# Editing a nanobody against a nitroreductase

The target is a nitroreductase from the Terrabacteria group.

Target sequence: MLYGAEHVKAYEDSDGETGYDWGDQGAKILILTTVGRKSGEQRKNPLIFREVEGGYAIVSSNGGAPSHPAWHHNLLADPNVKVQIKGDRFAARARVATAEERAKIWPQMVEVWPDYDTYTTRTDREIPIVILERA

Starting nanobody, numbered sequentially along its chain: QVQLVESGGGLVQAGGSLRLSCTASGRTSSIFAMAWFRQAPGKEREFLATVMWSNGNTYYMDSVKGRFTISRDKGKNTVYLQMDSLKPEDTAVYYCTAKLRGEPSRLYWGQGTQVTVSS

Here is the predicted structure of the unmutated complex.
């Protein structure tokens, strides 16, 4: 089973041949690289995404934990990020989806990962959607 | 809109049991899940357990797993929390919540019911 750093390595080494498809509901993975806001070091995360108007959507779910994931805080501090989708590696700018965009995109994310709805039962924080736009 | 009313709180000795109830009214046909949170004095509110409304699947935080049981009665629009083997550290205000289909950004809250566990 692939997770965390092992998932990132296998994905990077194979241009997604390993690790791109996730679960059995059609979820696909990108590798997001952010800059740690305290350390300045690069942080890499394998994240479920969908292509949307204007870019690629990811969900700051953190499994419904009370705080946003670290990579979310990193991209708020520095929205210039790097993205890999299979063999395609590119620079992107991250932004938090507007309320209108979130309402439209959220069902699309649930379609490939139904547990996103489950995570919302575990926290009062609004779980953000982040849109990654090619730079 | 959904309104939630908790009941069943009170004073109990350590090792004892209580059963909390929470009844939903209003747009109850849209309920996707109901859950319990608690807040002890001076602490942050914490999630305890959830039950998915259609299939009854449950999820528990480790701190209460094995001692607390969440259940629901769809016909009465009611969620329950059976609390066994209570400890003084379980003293808190207990809140019922509901999540409605189509409102992923909103969690509905009851007023809370006090549970006090004495040694």
């Amino acid at each position: 089973m692939l997770y965390g750093a092992e998932h990132v390595k296998a994905y990077e080494d194979s241009d997604g041949e390993t690790g791109y498809d996730w679960g059995d509901q059609g979820a696909k993975i990108l590798i997001l690289t952010t800059v740690g806001r305290k350390s300045g070091e690069q942080r890499k995360n394998p994240l479920i995404f969908r292509e949307v108007e204007g870019g690629y959507a990811i969900v700051s779910s953190n499994g419904g934990a009370p705080s946003h994931p670290a990579w979310h805080h990193n991209l708020l501090a520095d929205p210039n990020v790097k993205v890999q989708i299979k063999g395609d590696r590119f620079a992107a700018r991250a932004r938090v989806a507007t309320a209108e965009e979130r309402a439209k995109i959220w069902p699309q994310m649930v379609e490939v990962w139904p547990d996103y709805d489950t995570y919302t039962t575990r926290t009062d924080r609004e779980i953000p959607i982040v849109i990654l736009e090619r730079a | 809109q959904v309104q939630l009313v908790e009941s069943g709180g009170g004073l109990v000795q350590a090792g004892g049991s209580l059963r909390l109830s929470c009844t939903a009214s209003g747009r109850t046909s849209s309920i996707f899940a109901m859950a319990w949170f608690r807040q002890a004095p001076g602490k942050e509110r914490e999630f305890l357990a959830t039950v998915m409304w259609s299939n009854g699947n449950t999820y528990y935080m480790d701190s209460v797993k094995g001692r607390f049981t969440i259940s629901r009665d769809k016909g009465k629009n009611t969620v329950y929390l059976q609390m066994d083997s209570l400890k003084p550290e379980d003293t808190a205000v207990y809140y019922c919540t509901a999540k409605l289909r189509g409102e992923p950004s909103r969690l509905y809250w009851g007023q809370g019911t006090q549970v006090t566990v004495s040694s």

All structures and binding outcomes here are computed, and none has been measured.

## 1. Ala35→Val

After Ala35→Val, how well is the nanobody predicted to bind? Probably far less well than its parent, the best design so far. In CDR1, Ala35 grazes the target's Thr121, whereas the variant cannot be placed reliably. There may be no room for a branched side chain.

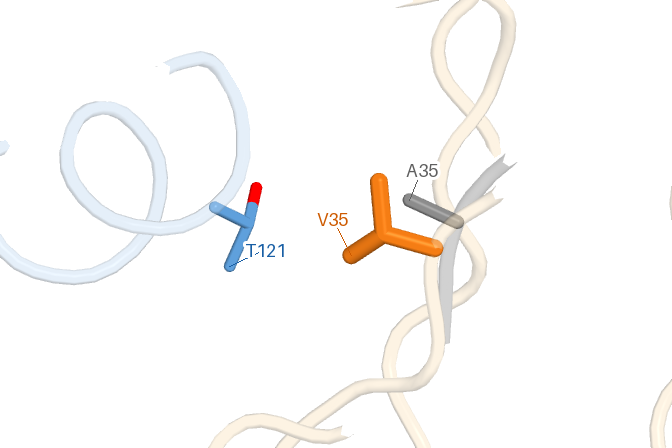
Ala35→Val near the target's Thr121, with the old side chain gray, the new one orange and target residues blue. Each close-up shows one of several predicted models, with close polar atoms joined by dashes; the text counts only contacts that most of the models share.

## 2. Asn57→Lys + Arg101→Tyr

What affinity change is expected from this pair? A large decrease. Neither Asn57 in CDR2 nor Arg101 in CDR3 consistently touches the target, and the variant's placement is uncertain, so contacts leave the loss unexplained.

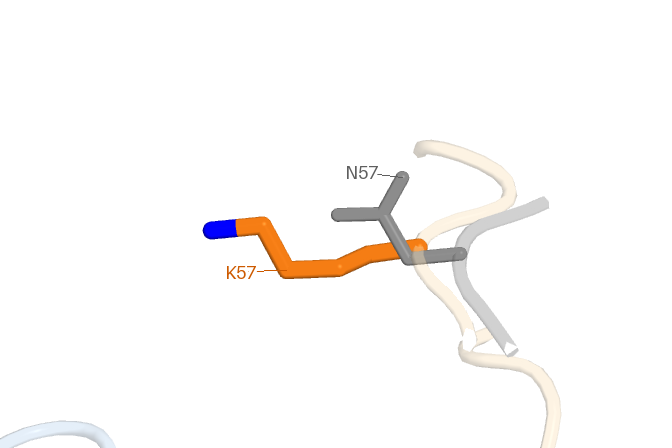
Asn57→Lys, with no target residue near enough to draw.

## 3. Phe32→Leu + Tyr59→Asp + Ser105→Asn

Do these edits damage binding? They are predicted to. In the parent, Phe32 lies against the target's Asp117 and Thr121, Tyr59 meets its Arg122, and Ser105 hydrogen-bonds to its Arg102 and Glu126. The variant has no dependable binding geometry, and no single edit can be blamed.

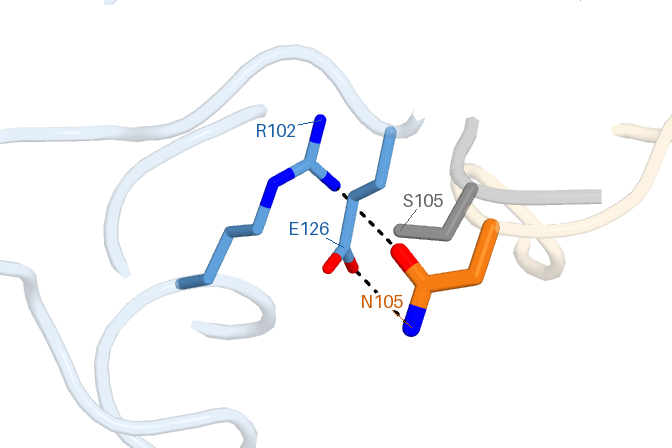
Ser105→Asn beside the target's Arg102 and Glu126.

## 4. Phe32→Leu + Glu103→Pro + Ser105→Asn

How does this variant compare with the parent? It probably outperforms it, and becomes the new parent. Leu32 keeps contact with the target's Asp117, and Asn105 hydrogen-bonds to its Glu126. Binder Met52 gains contact with target Thr118, and binder Leu107 with Thr123 and Asp124, while binder Pro104 leaves target Trp106.

Position 103 has no lasting contact either way, though proline may stiffen CDR3 helpfully. The edits share the credit.

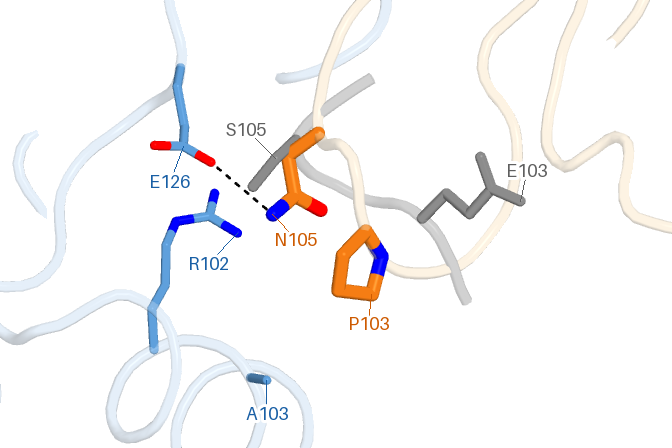
Ser105→Asn + Glu103→Pro near the target's Arg102, Ala103 and Glu126.

## 5. Tyr59→Trp + Asn105→Asp

Does this pair weaken the interaction? Yes, according to the prediction. Trp59 leans on the target's Thr118 and Arg122, which tyrosine only brushed. Asp105 gains a salt bridge to target Arg102 but loses the hydrogen bond to Glu126. Placing one carboxylate beside another may cost more than the added contacts repay, though tryptophan could also be responsible.

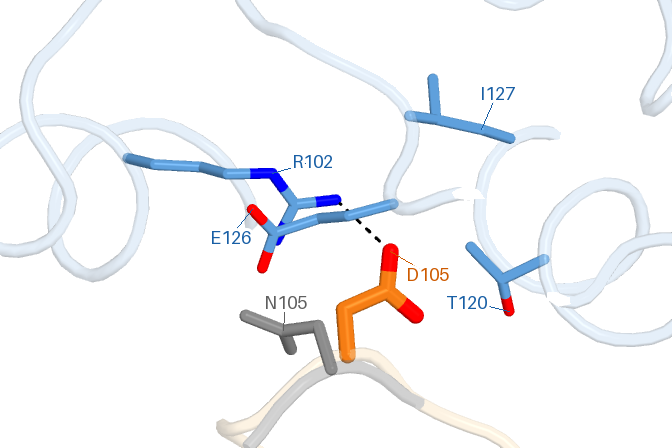
Asn105→Asp among the target's Arg102, Thr120, Glu126 and Ile127.

## 6. Lys99→Asn

Would Lys99→Asn improve the binder? Probably not; it looks far worse. Lys99 in CDR3 rests against the target's Thr120, and with asparagine no convincing complex emerges. Lysine's reach may matter, as may its positive charge near this acidic stretch of helix.

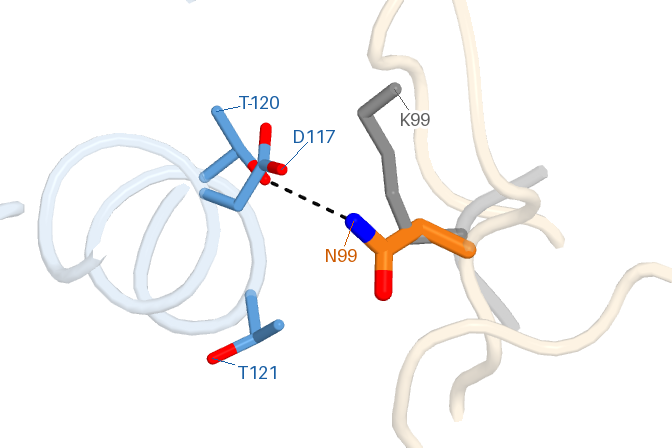
Lys99→Asn near the target's Asp117, Thr120 and Thr121.

## 7. Asn57→Lys + Tyr59→Asp

How well is the nanobody expected to bind after these edits? Probably better, and both are carried forward. Position 57, previously unengaged, forms a salt bridge with the target's Asp115. Asp59 turns a glancing contact with target Arg122 into another salt bridge, and binder Thr50 now meets target Thr121.

Matching opposite charges plausibly explains the gain. Each edit appeared in a losing combination (steps 2 and 3), so context seems to matter.

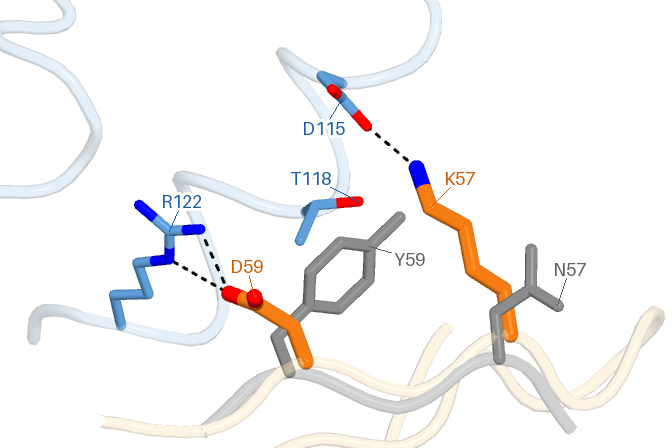
Asn57→Lys + Tyr59→Asp facing the target's Asp115, Thr118 and Arg122.

## 8. Leu32→Tyr + Asn105→Lys

What is the expected affinity change here? A steep drop. The parent's Leu32 touches target Asp117, while its Asn105 now hydrogen-bonds to both target Arg102 and Glu126. The variant has no trustworthy placement. Tyrosine may be too bulky, or lysine may be repelled by Arg102.

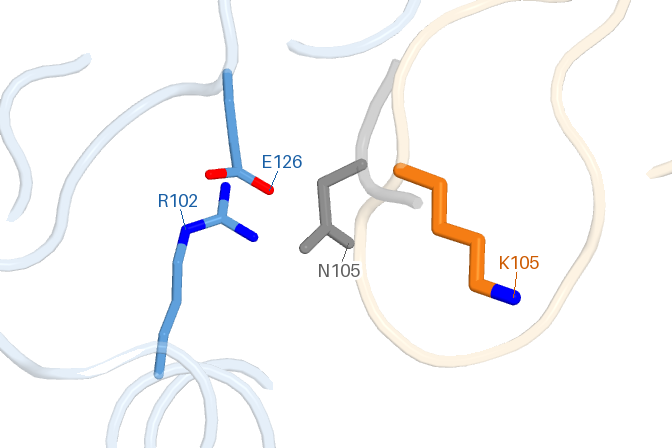
Asn105→Lys beside the target's Arg102 and Glu126.

## 9. Asp59→Tyr + Leu107→Tyr

Does binding suffer with these tyrosines? It is predicted to suffer badly. The first removes the charge paired with target Arg122. The second replaces a CDR3 leucine that nestles against the target's Thr123 and Asp124 loop, its backbone hydrogen-bonded to Asp124. Lost charge or crowding could explain why the modelled complex becomes uncertain.

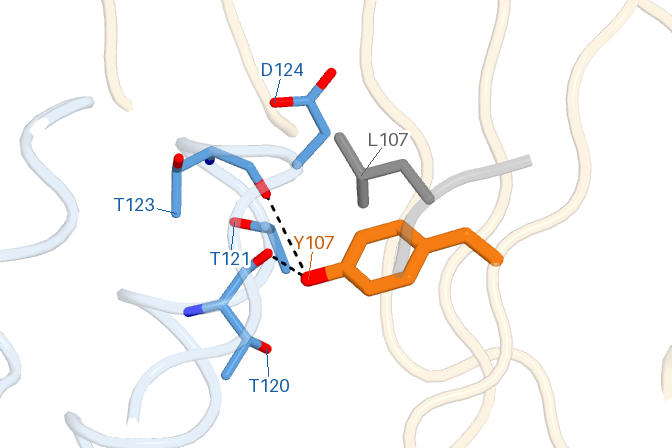
Leu107→Tyr near the target's Thr120, Thr121, Thr123 and Asp124.

## 10. Asn105→His + Arg106→Tyr

How does this pair fare against the parent? It probably underperforms. His105 keeps the hydrogen bond to target Arg102 but not to Glu126. Arg106 offered target Asp124 a salt bridge and a hydrogen bond, whereas tyrosine only skims it, and binder Trp109 loses that residue too. These losses apparently outweigh binder Lys99's new contacts with the target helix.

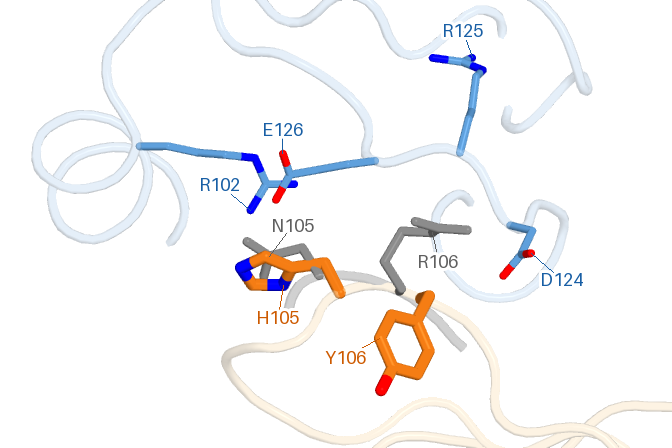
Asn105→His + Arg106→Tyr near the target's Arg102, Asp124, Arg125 and Glu126.

## 11. Lys99→Gln

Does Lys99→Gln weaken the interaction? Yes, sharply, in the prediction. Lysine lies against target Thr120, but the glutamine variant cannot be positioned with confidence. A longer amide fails as asparagine did, suggesting a need for lysine's charge or full length.

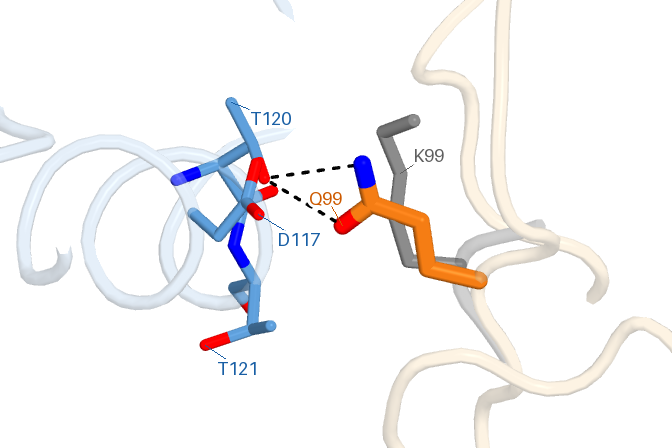
Lys99→Gln near the target's Asp117, Thr120 and Thr121.

## 12. Ala33→Gly

Would Ala33→Gly make a better binder? Probably yes, by the prediction, and it becomes the parent. Removing this CDR1 methyl group leaves only a faint contact with target Thr121. Binder Met52, Lys99 and Leu107 now close around that threonine, although binder Thr50's packing against it is lost. The extra room seems to let the helix settle in.

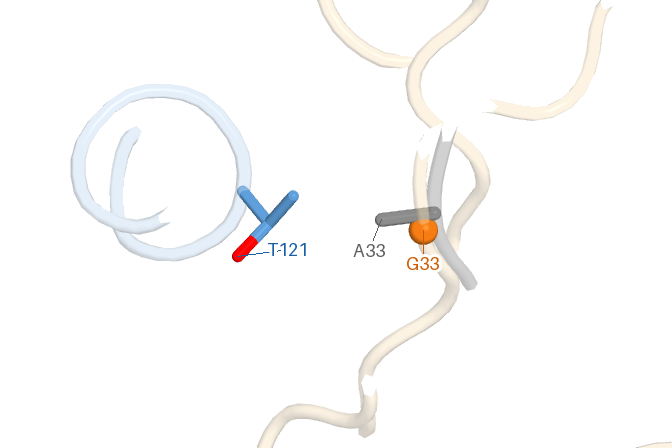
Ala33→Gly beside the target's Thr121.

## 13. Ser30→Asp

After Ser30→Asp, how well is the nanobody predicted to bind? Probably about as well as before, so the parent stays. Neither residue at this CDR1 position engages the target steadily, which likely makes the added charge unimportant.

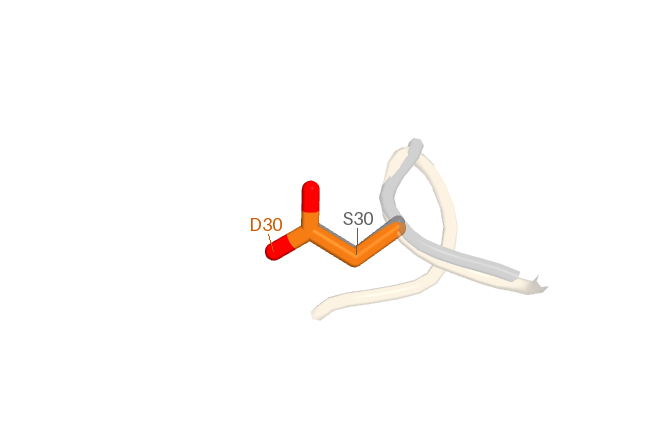
Ser30→Asp, with no target residue within drawing range.

## 14. Gly33→Met + Leu107→Val

What change in affinity is expected from this pair? A large fall, with no reliable binding arrangement. Methionine may fill the space that glycine leaves for target Thr121. Valine may be too short to reach target Thr121, Thr123 and Asp124 as leucine does. Either could be responsible.

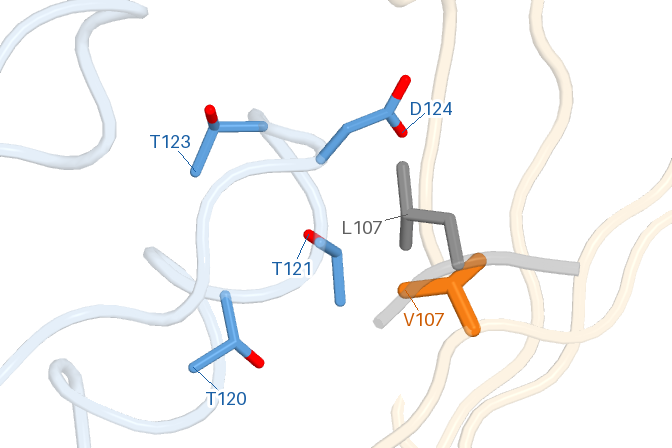
Leu107→Val near the target's Thr120, Thr121, Thr123 and Asp124.

## 15. Lys99→His

Does Lys99→His damage binding? The prediction is that it does. Histidine keeps contact with target Thr120 and hydrogen-bonds to its backbone, but gives up lysine's contact with Thr121. Like both amides, it is shorter than lysine and largely uncharged, and the new bond evidently does not compensate.

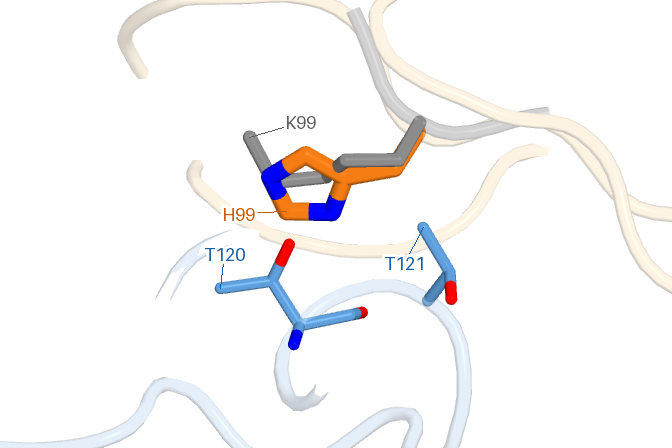
Lys99→His beside the target's Thr120 and Thr121.

## 16. Asp59→Arg

How does Asp59→Arg compare with the parent? It is predicted to bind less well. The salt bridge to target Arg122 gives way to one with Asp115, already paired with binder Lys57. Arginine thus seems to duplicate a role while bringing like charge near Arg122.

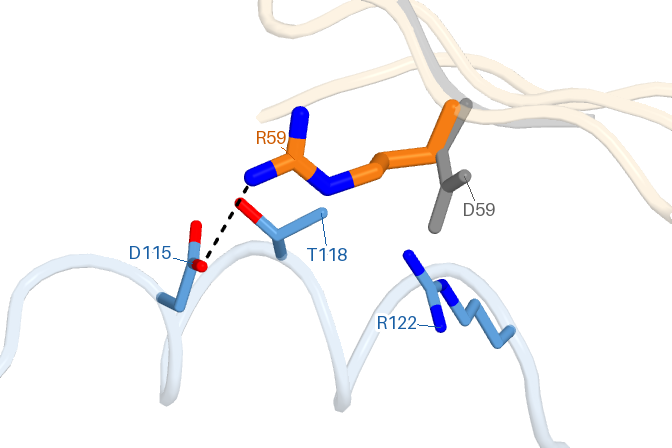
Asp59→Arg among the target's Asp115, Thr118 and Arg122.

## 17. Leu32→Phe

Does Leu32→Phe weaken the interaction? Yes, the predicted loss is large. Both side chains touch target Asp117, but with phenylalanine, binder Lys99 loses contact with target Thr120. The ring may disturb that fit. Made alone, this reversal supports leucine's value in the present parent.

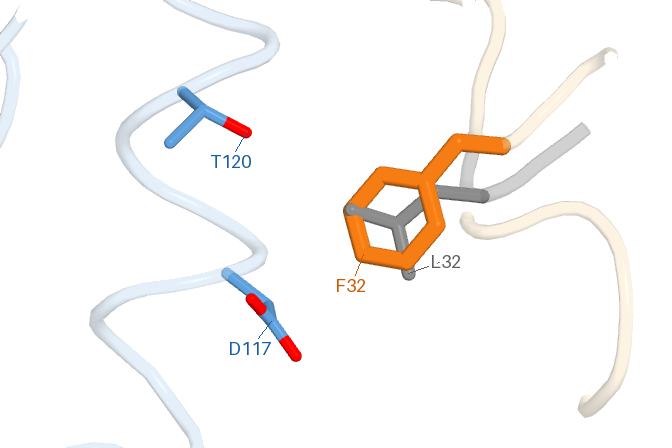
Leu32→Phe near the target's Asp117 and Thr120.

## The resulting design

The best design comes from step 12 and carries Phe32→Leu + Ala33→Gly + Asn57→Lys + Tyr59→Asp + Glu103→Pro + Ser105→Asn. It is predicted to bind far better than the starting nanobody, with a confidently modelled interface.

Final sequence: QVQLVESGGGLVQAGGSLRLSCTASGRTSSILGMAWFRQAPGKEREFLATVMWSNGKTDYMDSVKGRFTISRDKGKNTVYLQMDSLKPEDTAVYYCTAKLRGPPNRLYWGQGTQVTVSS

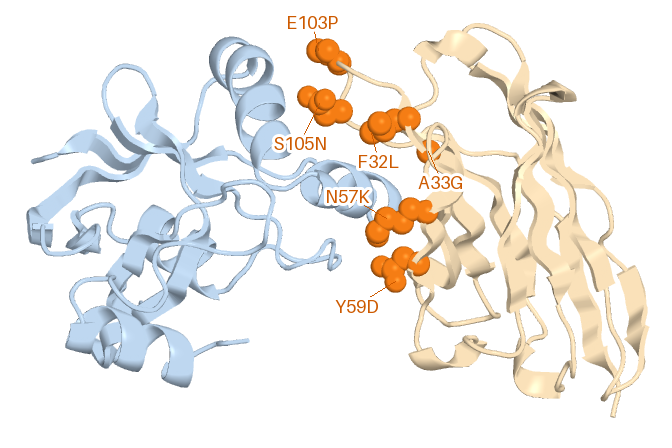
The whole final complex, with the target pale blue, the binder pale orange and side chains that differ from the start as orange spheres.

## What the target wants

The predictions favor a close fit around the target's helical stretch from Asp115 to Arg122 and the loop after it. Target Thr121 is central, surrounded by binder Met52, Lys99 and Leu107 and hydrogen-bonded to Thr50. This fit prefers small residues nearby in the binder, Gly33 and Ala35, with leucine at 32 and the long, charged lysine at 99.

Around that center, the predictions favor complementary polar groups: binder Lys57 for target Asp115, Asp59 for Arg122, and a neutral Asn105 between Arg102 and Glu126, retained together with Pro103. The binder's framework contributes aromatic surfaces, Phe37 and Phe47 against target Arg122 and Trp109 against Asp124.

The edits to avoid, on these predictions, are added bulk at binder positions 32, 33 and 35, shorter replacements for Lys99, and positive charge at 59. Replacing Asn105, Arg106 or Leu107 also looks risky, although those losses all come from combined edits.